Engineer: The target is a TIGR02588 family protein from Paracoccus. Its site is a patch of beta strands and adjoining loops, and the binder is an 88-residue minibinder.

Target sequence: MMRNAEEYGGKGSERPAVEWIFGLMSGCGVLALMAYLGYQALFSSSRPPELVVSVIGVEQADGASIATFEIANHGDRAAAAVSVLAGTKVSETAWRRVEFDYVAPRSVRRGAIAFPAAILSGDVGIEIGGYTEP

Starting binder: DGPVLVKAKLVAYSADKIPVLRDLYDWLNKNFPDRVKVEFEQPSENYAYLTIYAELTPENEEVFKRILAVARDNPEIDVSFIVDPLPQ

Analyst: All structures and binding effects here are predicted, not measured. The binder's fourth strand pairs with the target's Arg110 to Ala114 through backbone hydrogen bonds, while its second helix rests on target Ile66.

Engineer: With the start as our working design, do Leu68Phe and Val79Tyr together hold the target more firmly?

Analyst: No, far less firmly, by prediction. Leu68 in the helix touched target Ile66, and Val79 in the strand paired with and lay against target Ala114. The variant has no reliable pose. Aromatic rings may crowd these spots, but this pair cannot separate their effects.

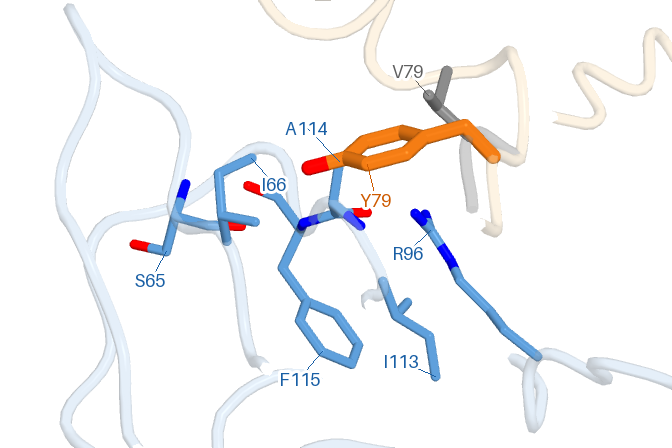
Val79Tyr overlaid on the earlier pose, with the old side chain gray, the new one orange, and target residues including Ile66 and Ala114 blue. Dashes in these pictures mark polar contacts in a single prediction; the text counts only contacts that most of the models share.

Engineer: What does Phe81Ile do to complex formation?

Analyst: It is predicted to be strongly disfavored. Phe81, midway along the strand, shared a backbone hydrogen bond with target Ala112 and covered it. With isoleucine, the binder cannot be confidently placed. A broad ring plausibly fills the space over a small alanine better than a short, branched chain.

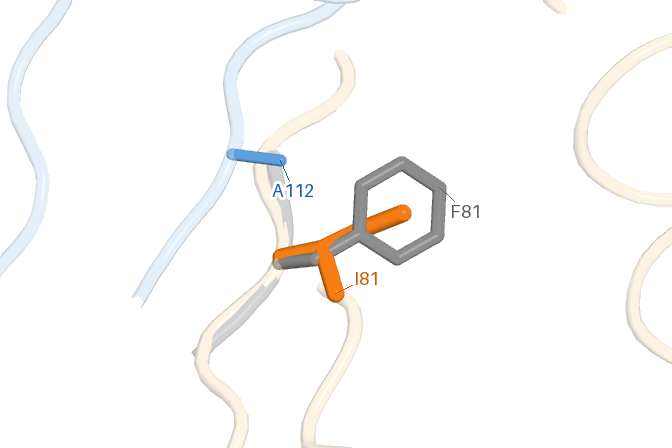
Phe81Ile overlaid on the earlier pose, beside target Ala112.

Engineer: Briefly, Val79Phe and binding?

Analyst: It severely impairs predicted binding. Valine's fit against target Ala114 gives way to an uncertain pose. A ring here is harmful even with Leu68 intact, suggesting limited room.

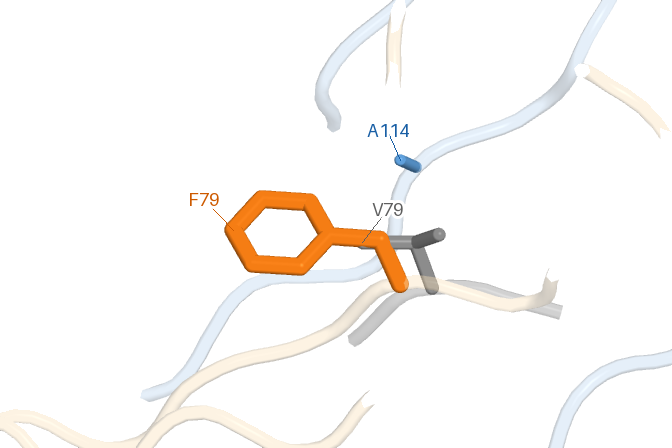
Val79Phe beside target Ala114.

Engineer: Does the Val79Trp variant bind more tightly or more loosely?

Analyst: Far more loosely, as modelled. No dependable arrangement replaces the pairing with target Ala114. Tryptophan is larger still, consistent with crowding where the strands meet.

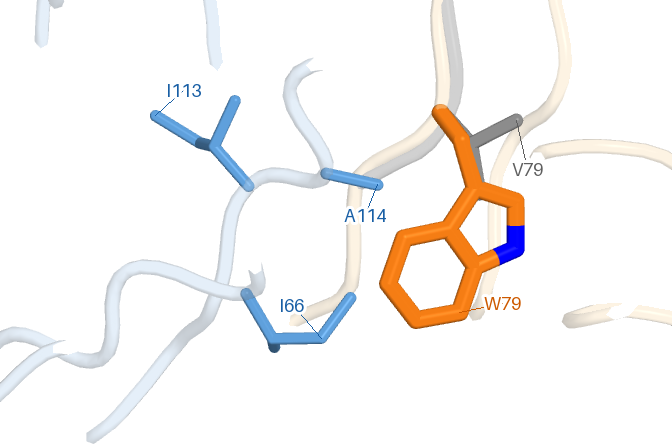
Val79Trp overlaid on the earlier pose, near target Ile66, Ile113 and Ala114.

Engineer: Judge Ser80Trp: does binding drop?

Analyst: Yes, it is expected to drop. Ser80 sat against target Ile113, on the opposite face of the strand from binder residues 79 and 81. The variant's placement is uncertain, perhaps because an indole is too bulky for that face.

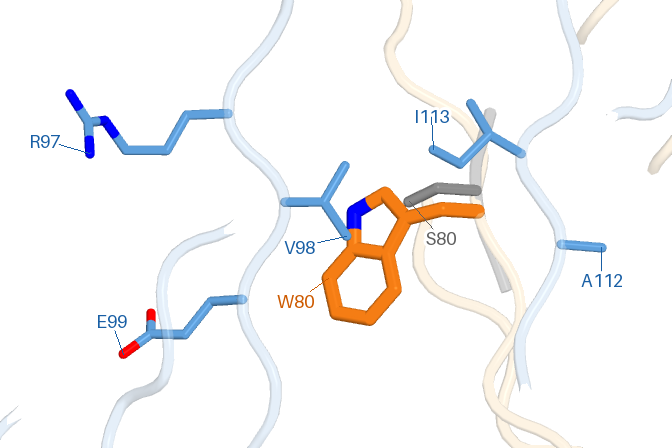
Ser80Trp among target residues including Val98 and Ile113.

Engineer: Does Val4Tyr leave the target more firmly bound?

Analyst: Yes, much more firmly in the prediction, and it becomes the working design. Neither residue at this first-strand position makes steady contact with the target, so its contacts do not explain the gain.

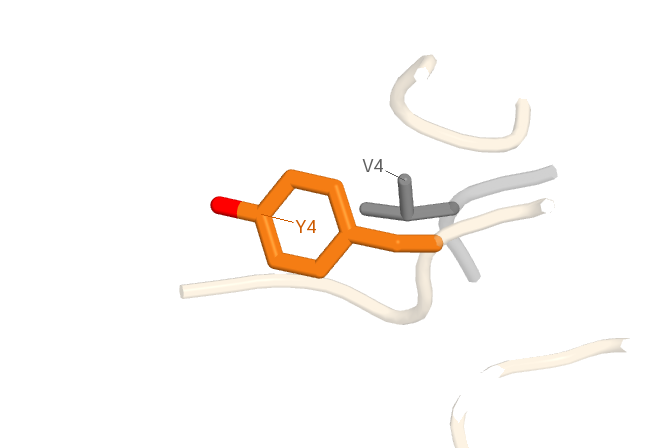
Val4Tyr, with no target residue close enough to draw.

Engineer: Predict the effect of Pro75Tyr on complex formation.

Analyst: It should be strongly disfavored. Pro75, in the loop before the pairing strand, lay against target Pro116 and made a backbone hydrogen bond to target Arg96. Tyrosine leaves no trustworthy pose. Proline's constrained backbone may hold that loop in shape.

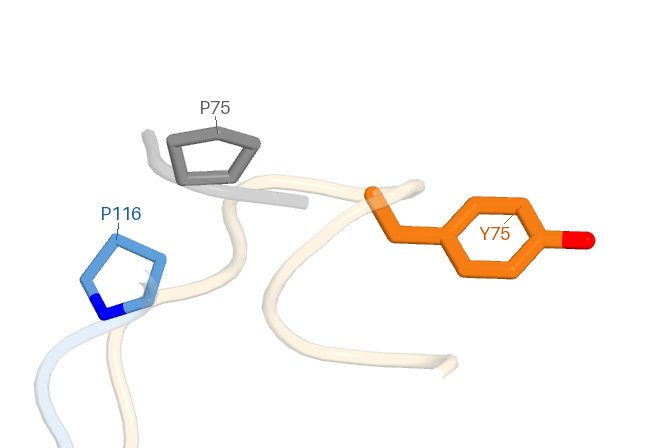
Pro75Tyr overlaid on the earlier pose, beside target Pro116.

Engineer: And Leu68Phe alone?

Analyst: It impairs modelled binding. Leucine touched target Ile66, and phenylalanine reaches target Ala61 too. The extra contact does not bring a better result, possibly because the rigid ring sits awkwardly between helix and sheet.

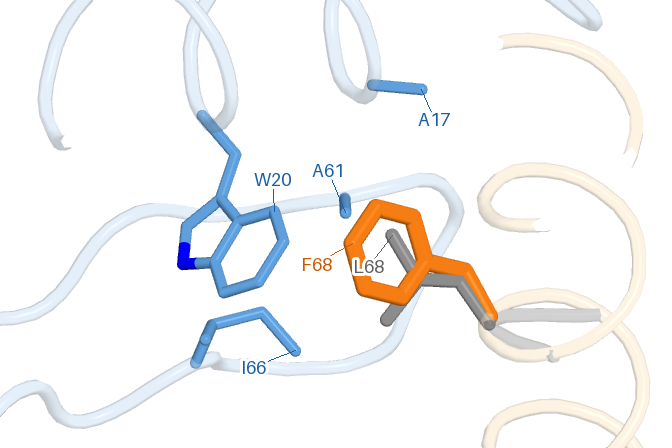
Leu68Phe near target Ala17, Trp20, Ala61 and Ile66, with the old binder overlaid on the new pose.

Engineer: Is Val83Glu tighter or looser than the working design?

Analyst: Looser, by prediction. This strand position keeps its backbone bond to target Arg110 and now leans against it, but forms no salt bridge despite the opposite charges. Binder Ser80 also loses contact with target Ile113. Glutamate may pay a cost for shedding water without gaining a charge pair.

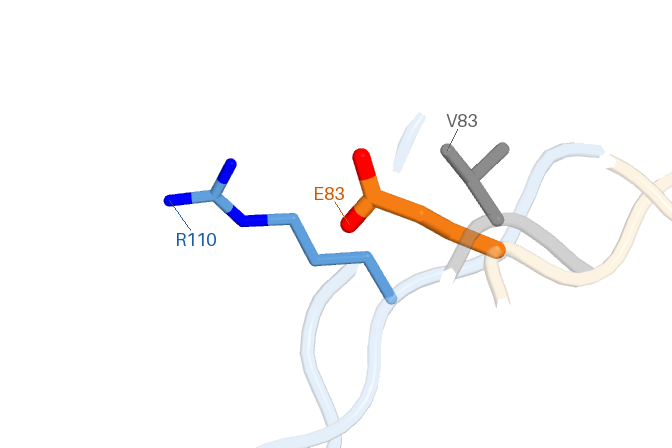
Val83Glu beside target Arg110.

Engineer: With Tyr4 now present, does binding drop with Phe81Ile?

Analyst: Yes, computed binding drops sharply. The pairing and side-chain contact with target Ala112 again give way to an unreliable pose, so Tyr4 does not compensate for losing the ring.

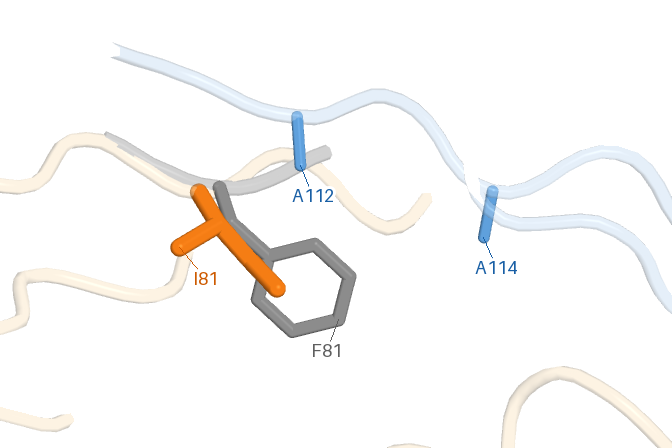
Phe81Ile beside target Ala112 and Ala114.

Engineer: Does Phe81Asp give a firmer hold?

Analyst: No, a far weaker one is predicted. Where phenylalanine covered target Ala112, aspartate yields no convincing placement. It removes hydrophobic surface and would probably bury a charge.

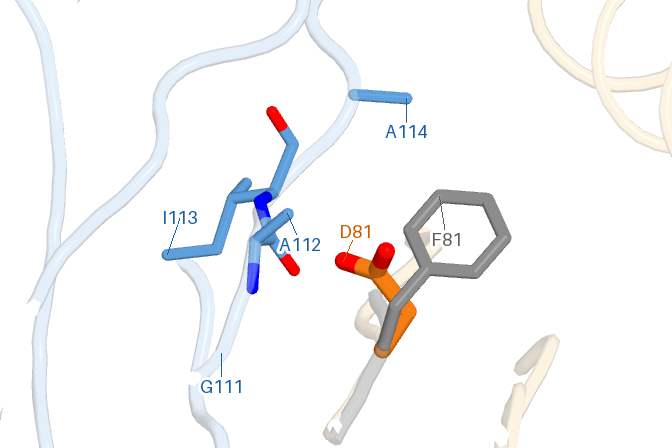
Phe81Asp overlaid on the earlier pose, along target Gly111 to Ala114.

Engineer: What is the forecast for complex formation with Leu68Ile?

Analyst: It is predicted to be favored, and the change joins Tyr4 in the working design. Isoleucine keeps target Ile66 and adds Ala61, although binder Ser80 loses target Ile113. Phenylalanine reached the same two residues, so the benefit likely lies in isoleucine's compact shape.

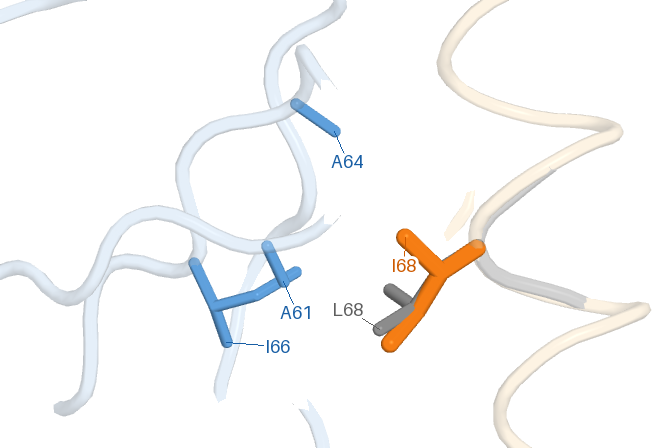
Leu68Ile near target Ala61, Ala64 and Ile66, with the old binder overlaid on the new pose.

Engineer: Briefly, Asp78Asn with Val83Leu?

Analyst: They improve predicted binding, and both are kept. At the strand's start, Asn78 gives up the salt bridge to target Arg96 but stays against it and hydrogen-bonds to the backbone of target Arg97. Leu83 retains its backbone bond and adds packing against target Arg110 and Gly111. Elsewhere, binder Tyr4 now hydrogen-bonds to target Arg110, and binder Ser80 meets target Val98. These gains may outweigh the lost bridge, though neither change can take the credit alone.

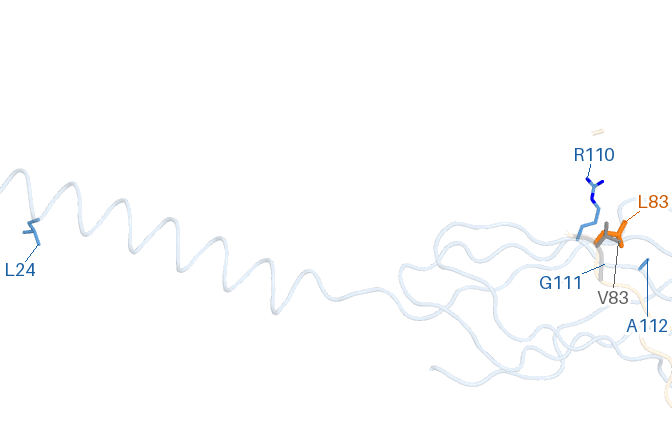
Val83Leu near target Leu24, Arg110, Gly111 and Ala112.

Engineer: Does Pro75Trp with Phe81Met bind more tightly or more loosely?

Analyst: More loosely, as computed. Trp75 retains the contacts with target Arg96 and Pro116, and Met81 those with target Ala112. However, binder Ile77 loses its backbone hydrogen bond to Arg96, and binder Ile82 loses target Val98. Either change, or both, may shift these neighbors.

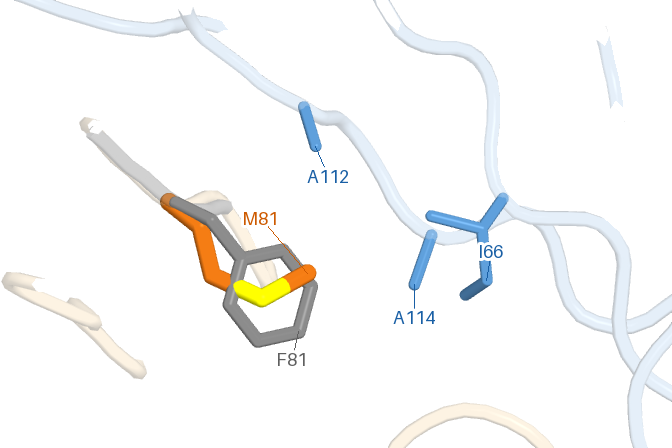
Phe81Met near target Ile66, Ala112 and Ala114.

Engineer: Judge Arg72Asn with Asp84Trp: does binding drop?

Analyst: Yes, steeply in the prediction. Arg72 in the helix touched target Asp62 and Gly63, making a salt bridge with Asp62 and a hydrogen bond to its backbone. Asp84 at the strand's end made a salt bridge with target Arg109. Both charges are removed, and no reliable pose remains.

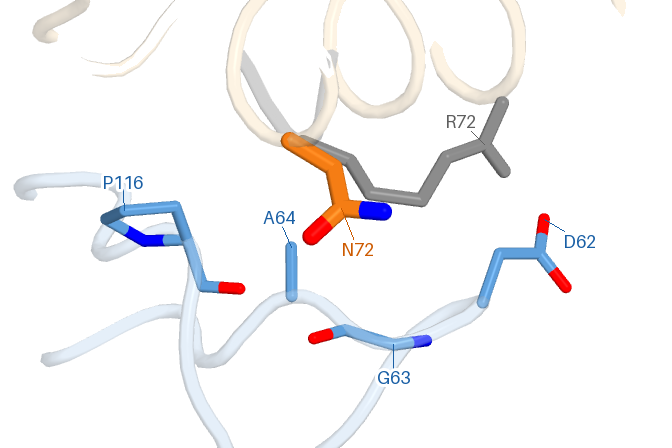
Arg72Asn near target Asp62, Gly63, Ala64 and Pro116.

Engineer: Does Arg72Asn alone bind more firmly than the working design?

Analyst: No, far less firmly, as modelled. Asparagine keeps the hydrogen bond to target Asp62's backbone but loses the salt bridge and the packing against that loop. Arginine's charge and reach probably both matter. Since this change is so costly alone, the effect of Asp84Trp stays unresolved.

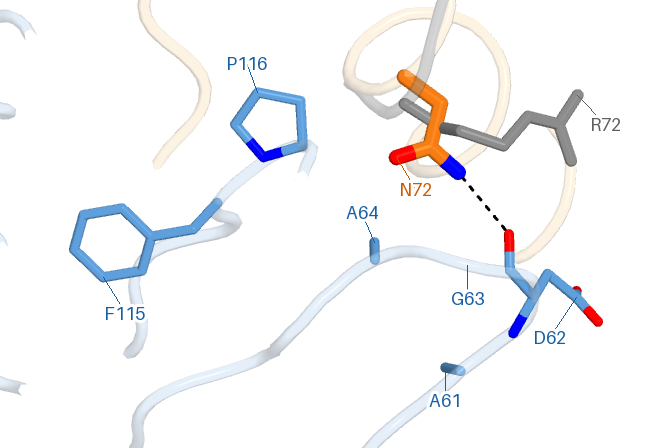
Arg72Asn among target residues including Asp62, Gly63 and Pro116.

Engineer: Which design is best overall?

Analyst: The one carrying Val4Tyr, Leu68Ile, Asp78Asn and Val83Leu. It is predicted to bind far better than the start, with a confidently modelled interface.

Final binder: DGPYLVKAKLVAYSADKIPVLRDLYDWLNKNFPDRVKVEFEQPSENYAYLTIYAELTPENEEVFKRIIAVARDNPEINVSFILDPLPQ

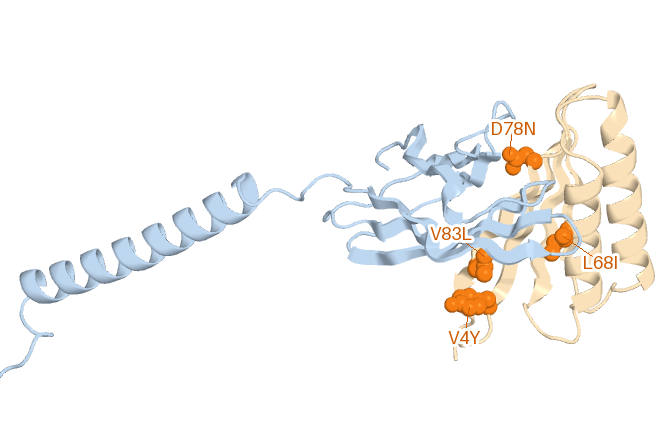
The final complex, with the target pale blue, the binder pale orange, and side chains that differ from the start as orange spheres.

Engineer: What does this target want from a binder?

Analyst: The predictions favor a strand whose positions 79, 81 and 83 pair with target Ala114, Ala112 and Arg110. They prefer compact valine at 79, phenylalanine at 81, and leucine at 83 together with asparagine at 78, while Ile82 covers target Val98 and Phe100.

Around that strand, they favor isoleucine at 68 against target Ala61 and Ile66, a long, positive arginine at 72 for target Asp62, proline at 75, and tyrosine at 4, whose initial benefit is unexplained. Binder Asp1 and Asp84 form salt bridges with target Arg110 and Arg109, though neither is tested alone.

They disfavor aromatic bulk at 68, 75, 79 and 80, isoleucine or aspartate at 81, glutamate at 83, and shortening Arg72 to neutral asparagine.